A Minibinder for the GxxExxY Protein of Polaribacter

The surface that the binder covers on this GxxExxY protein consists mainly of one helical face and a neighboring strand, where aromatic side chains lie among polar and charged ones. The 75-residue binder meets it with helices 1 and 3. Every structure and outcome described here is computed, not measured.

Target sequence: MEKNSESNYQFGEITNKIIQAFYQVYNEIGFGFEKEVYINSLDLAFKNLNLNSEKNREIEILFNNEKVGVYNANLIVEEKILVQVFCVENFFENLEQKVYNELKLSKYNIALILNFGIKPEFKRKQI

Starting binder: MSAKEQIKILKELFERMIGAVVEHDTEKARELAQRIKELREEVEKGGDSSTARKVAKIKRMVKLLEAHAEEQAQQ

Backbone model:
């Protein structure tokens, strides 16, 4: 059994602010735009909440220490939390598994999945 | 207490409510939602149109988070 209370508490504060920004952006903009609109809006909202983020960071996928591909992290918040943005009508298990695989292939331990659909949906994935 | 300070408190309570929902602490989430409702209603009585818009945004965010929490509880 892994005890992670202090680490979870620290990441919990950051996670809560990210989710607050998600609802703020959804309330102001709604659904129906390209993903880039939401990534840029989230980045601005994070600034107002005193969170630092990096947009559209390319992450290498390695197999046996060789690069076999890349994926994009839509945002990395506080150099600790991977944030992936979707604009889909239905939030499916395959999207969760995709983000979980991305998280496993990164140095990060927590990912947030934010879907700007007809209703706002979020999920937390943790290793 | 000024309306500006009350809005700040509402945002802080909402952040805490998010934390409760994420951790599946249903009792705490309901408690925080009630505290937000009570303070929001006080602010609405004394606020101008700018304050009313900020409070309405907070009200909508709480409704969205409550819907999320309900879906979470059914799983």

All mutations are in the binder. Each mutant is built from and compared with the reference, the best design so far, initially the starting binder.

1. Glu15 in helix 1 lies against target Asn16 and Lys17, and Leu65 in helix 3 against target Tyr23. With Glu15Ser/Leu65Met, would the modelled complex be more or less stable? Far less stable. Ser15 only grazes Asn16 and Gln20, and although Met65 reaches both Tyr23 and Phe122, binder Phe14 loses Tyr23. Either mutation could be responsible.

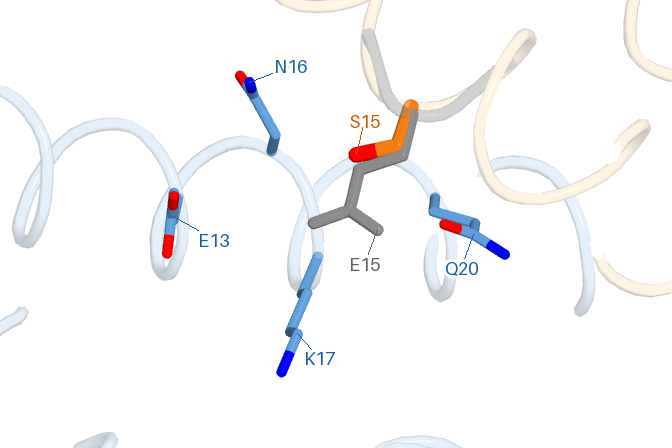
Glu15Ser near target Asn16, Lys17 and Gln20, with the old side chain gray, the new one orange and target residues blue. Throughout, dashed lines are the polar contacts of just the one model drawn; a bond that most other predictions lack is treated as absent in the text.

2. Leu64 in helix 3 touches target Tyr23 and Pro120. What would you expect from Leu64Met? Expect stronger binding, probably. Met64 keeps both partners and adds Tyr26 and Asn27, suggesting that its longer, flexible chain fits this partly aromatic patch better. This mutant becomes the reference.

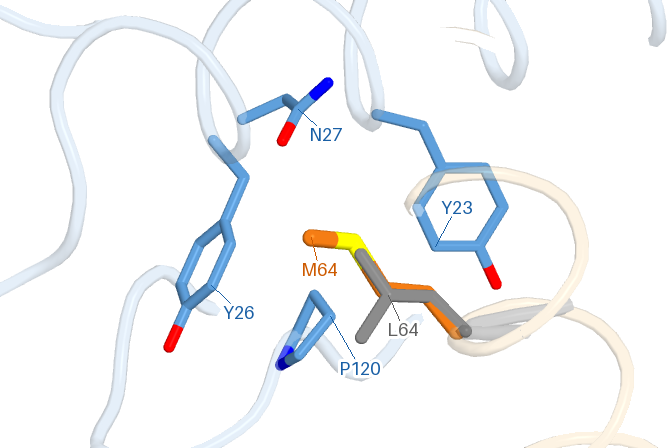
Leu64Met with target Tyr23, Tyr26, Asn27 and Pro120.

3. Gly19 in helix 1 just brushes target Asn16. For Gly19Thr, which way does predicted binding move? Downward. Thr19 hydrogen-bonds to Asn16 and binder Glu15 gains contacts, but binder Phe14 loses Gln20 and the salt bridge from binder Glu23 to Arg124 disappears. The added bulk may nudge the helix out of place.

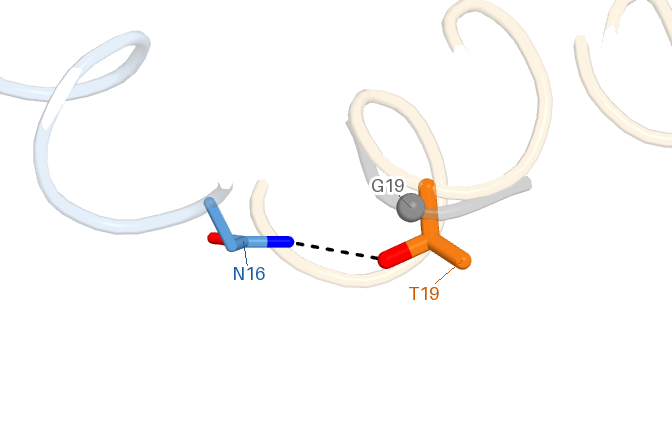
Gly19Thr beside target Asn16.

4. Glu23 in helix 1 forms a salt bridge with target Arg124, while Leu65 meets target Tyr23. Would Glu23Pro/Leu65Asn make the modelled complex more or less stable? Much less stable. No reliable binding arrangement emerges. Proline removes the charge and can disrupt a helix, and asparagine replaces a hydrophobic contact, so both are plausible causes.

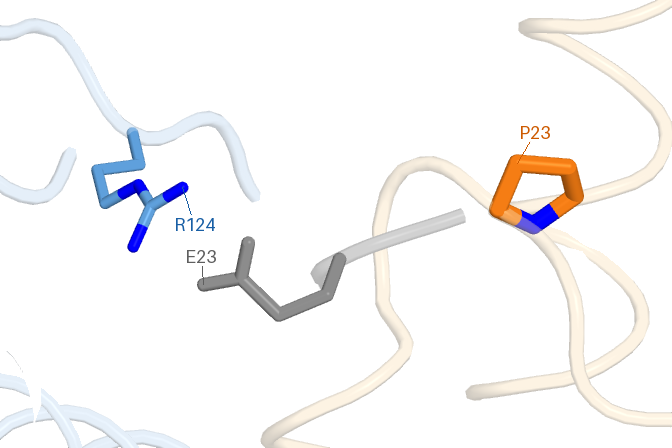
Glu23Pro overlaid on the reference pose, with target Arg124.

5. Glu71 in helix 3 pairs with target Lys119 but sits near the like-charged Glu121, and terminal Gln75 grazes target Lys123. What would you expect from Glu71Asp/Gln75Ser? Expect roughly unchanged binding. Asp71 keeps the salt bridge and Ser75 has no lasting contact, so a shorter acid seems adequate. The reference stays.

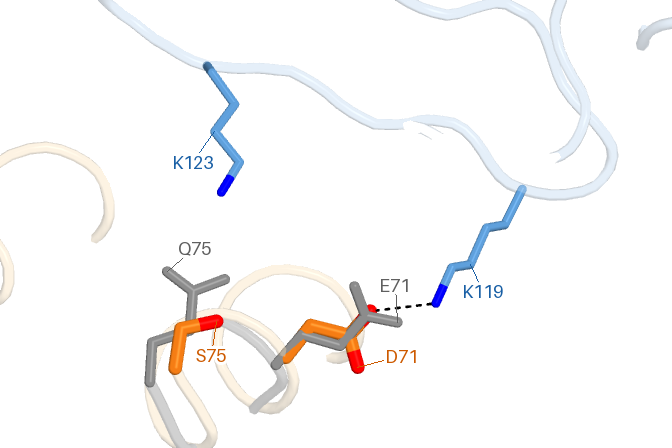
Glu71Asp/Gln75Ser with target Lys119 and Lys123.

6. Ser2, in the opening loop, has no lasting target contact, while Val22 in helix 1 touches target Phe122 and Arg124. Which way does Ser2Thr/Val22Ile move predicted binding? Neither way appreciably. Thr2 also stays clear, and Ile22 keeps Phe122 while trading Arg124 for Ile19, apparently an even exchange. Neither mutation is kept.

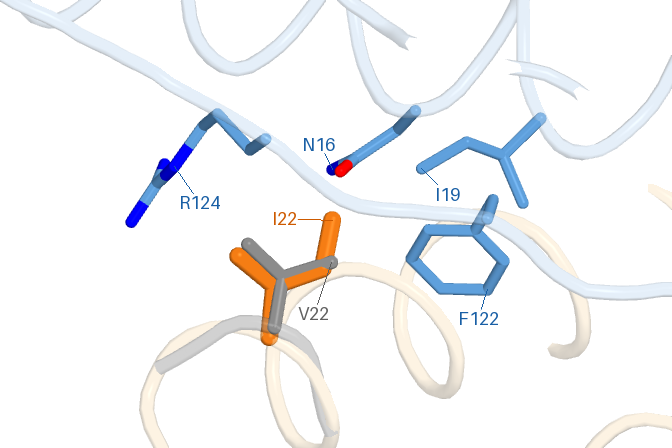
Val22Ile among target Ile19, Phe122 and Arg124.

7. Phe14 in helix 1 rests on target Gln20 and Tyr23, and Glu15 on target Asn16 and Lys17. With Phe14Leu/Glu15Asp, is the modelled complex more or less stable? Far less stable. Asp15 hydrogen-bonds to Asn16, but Leu14 loses steady contact. In helix 3, binder Lys57 loses its salt bridge to Glu28 and binder Arg60 lets go of Asn27. The aromatic ring may help seat the whole binder, though its effect is not isolated.

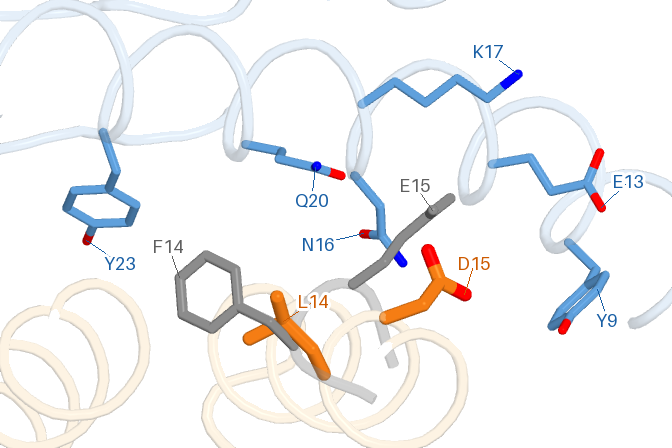
Phe14Leu/Glu15Asp near target Asn16, Lys17, Gln20 and Tyr23.

8. Leu65 touches target Tyr23, and Glu71 pairs with target Lys119. What would you expect from Leu65Glu/Glu71Gln? Expect much weaker binding, with no dependable placement of the binder. Putting a charge against the tyrosine ring and neutralizing a salt bridge could each be costly.

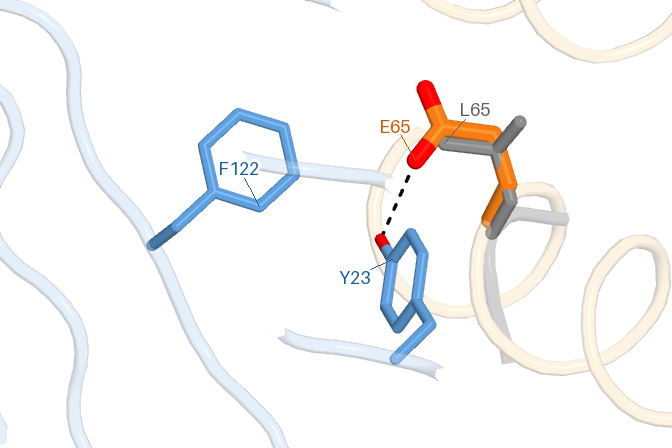
Leu65Glu with target Tyr23 and Phe122.

9. Glu15 contacts target Asn16 and Lys17, and His68 in helix 3 contacts target Phe122. For Glu15Ser/His68Phe, which way does predicted binding move? It holds about level, and the reference stays. Ser15 makes a backbone hydrogen bond with Asn16, while Phe68 covers Glu121 as well as Phe122. A gain at 68 may offset a loss at 15. Since Ser15 is tolerated here, Leu65Met becomes the likelier culprit in mutant 1.

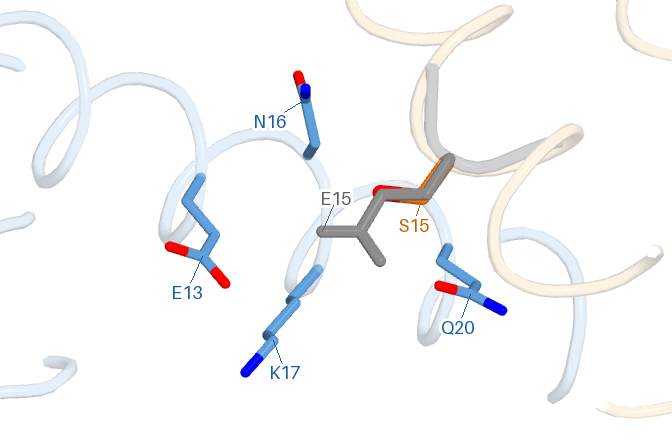
Glu15Ser near target Asn16, Lys17 and Gln20.

10. Val22 sits against target Phe122 and Arg124. Would Val22Ile alone make the modelled complex more or less stable? About equally stable. Ile22 again touches target Ile19 and Phe122, so either branched hydrophobic residue seems to fit. The reference keeps valine.

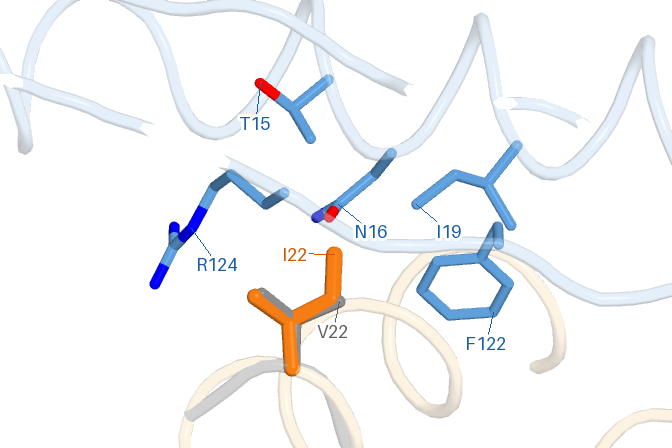
Val22Ile with target Ile19, Phe122 and Arg124.

11. Val22 meets target Phe122 and Arg124, and Met61 in helix 3 spans target Tyr23, Gln24 and Asn27. What would you expect from Val22Thr/Met61Gln? Expect far weaker binding. Thr22 retains Phe122 and makes a backbone hydrogen bond with Arg124, but Gln61 keeps only Tyr23. Lost packing at 61 is a plausible cause, although both positions become more polar.

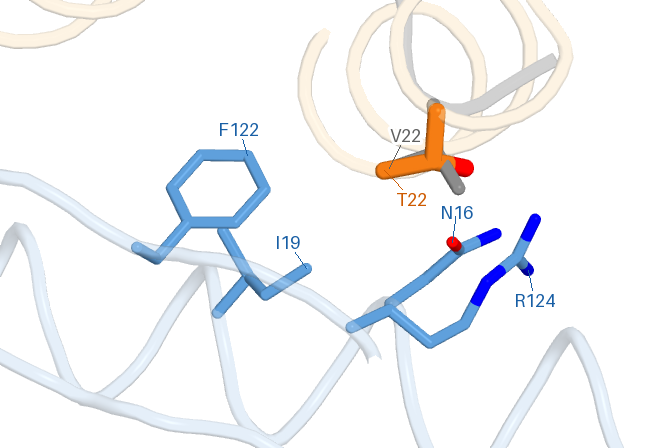
Val22Thr among target Ile19, Phe122 and Arg124.

12. Glu15 lies along target Asn16 and Lys17. Which way does Glu15Ala move predicted binding? Downward. Ala15 only skims Asn16 and Gln20. A methyl group probably offers this polar surface too little, having neither reach nor hydrogen-bonding capacity.

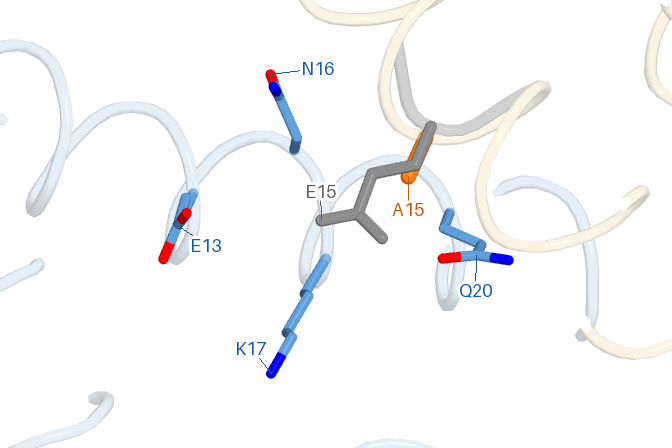
Glu15Ala near target Asn16, Lys17 and Gln20.

13. Arg60 in helix 3 touches and hydrogen-bonds to target Asn27, and His68 touches target Phe122. With Arg60Asn/His68Phe, is the modelled complex more or less stable? More stable. Asn60 preserves both interactions with Asn27, and Phe68 again adds Glu121. The more hydrophobic ring may suit Phe122 better, but the credit cannot be divided. Both mutations enter the reference.

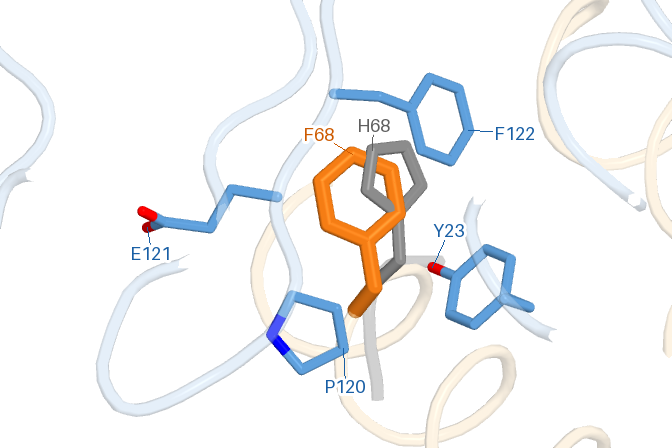
His68Phe with target Glu121 and Phe122.

14. Lys11 in helix 1 grazes target Gln20, and Glu15 contacts target Asn16 and Lys17. What would you expect from Lys11Ser/Glu15Arg? Expect stronger binding, probably. Both new residues hydrogen-bond to Gln20, and Arg15 also lies along Asn16, Lys17 and Gln20. Fuller engagement of the glutamine may explain the gain, and the pair is carried forward.

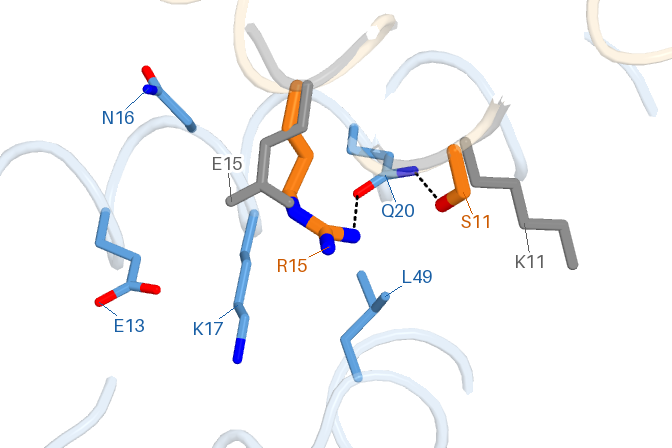
Lys11Ser/Glu15Arg with target Asn16, Lys17 and Gln20.

15. Arg15 spans target Asn16, Lys17 and Gln20, hydrogen-bonding to the last, while Leu65 meets target Tyr23. For Arg15Lys/Leu65Gln, which way does predicted binding move? Sharply downward, with no trustworthy docked structure. Lysine may not reproduce arginine's interactions, but suspicion falls more on position 65, since every mutant that replaces its leucine fares far worse.

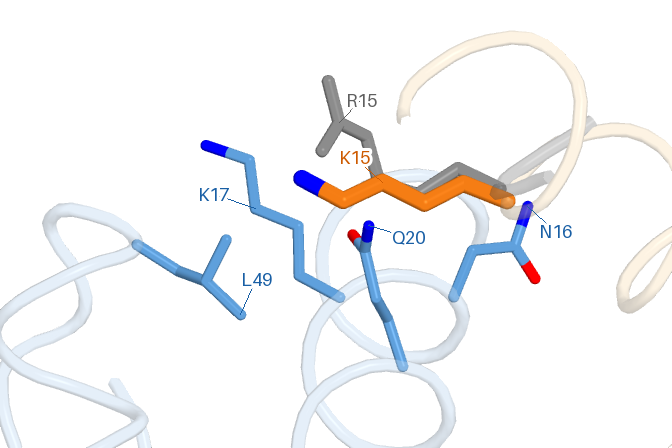
Arg15Lys overlaid on the reference pose, with target Asn16, Lys17 and Gln20.

16. Phe68 covers target Glu121 and Phe122. Would Phe68Leu make the modelled complex more or less stable? Less stable. Leu68 touches only Phe122, and binder Glu71 no longer nestles against Lys119. A broad, flat ring seems to matter beyond hydrophobicity alone, so Phe68 stays.

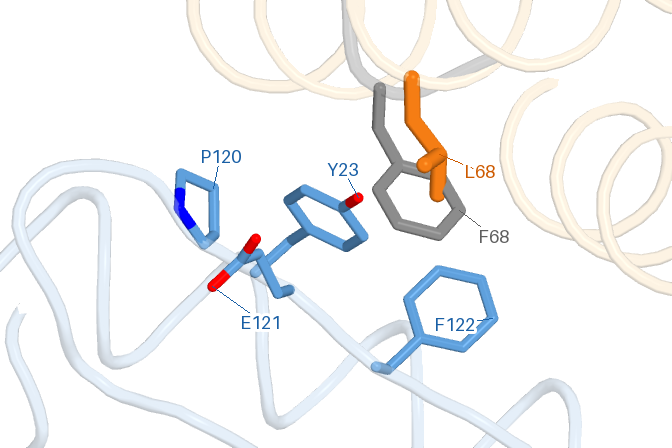
Phe68Leu with target Glu121 and Phe122.

The best design overall is mutant 14, carrying Lys11Ser/Glu15Arg/Arg60Asn/Leu64Met/His68Phe. It is predicted to bind far better than the starting binder, with a confidently modelled interface.

Final binder: MSAKEQIKILSELFRRMIGAVVEHDTEKARELAQRIKELREEVEKGGDSSTARKVAKIKNMVKMLEAFAEEQAQQ

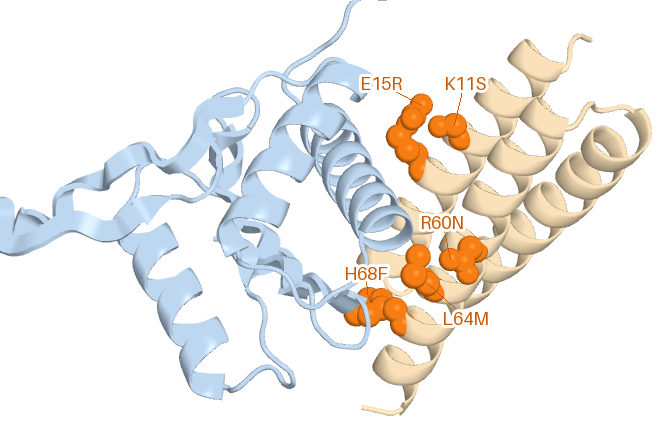
The final complex, with the target pale blue, the binder pale orange and side chains that differ from the start as orange spheres.

For this target, the predictions favor a hydrophobic center built from binder Phe14, Met61, Met64 and Leu65 around target Tyr23. Target Phe122 is best served by an aromatic ring at binder position 68 and valine or isoleucine at 22. Binder Ile18, never varied, adds contact with target Asn16, Ile19 and Gln20.

At the rim, they favor hydrogen bonds from binder Ser11 and Arg15 to target Gln20, and from binder Asn60 to target Asn27. The final model also retains salt bridges from binder Glu23, Lys57 and Glu71 to target Arg124, Glu28 and Lys119, respectively, and aspartate appears acceptable at 71.

The predictions argue against alanine at binder position 15, threonine at 19 and leucine at 68. Replacing Phe14 or Leu65, making positions 22 and 61 polar, or putting proline at 23 also looks risky, although that evidence comes only from paired mutations.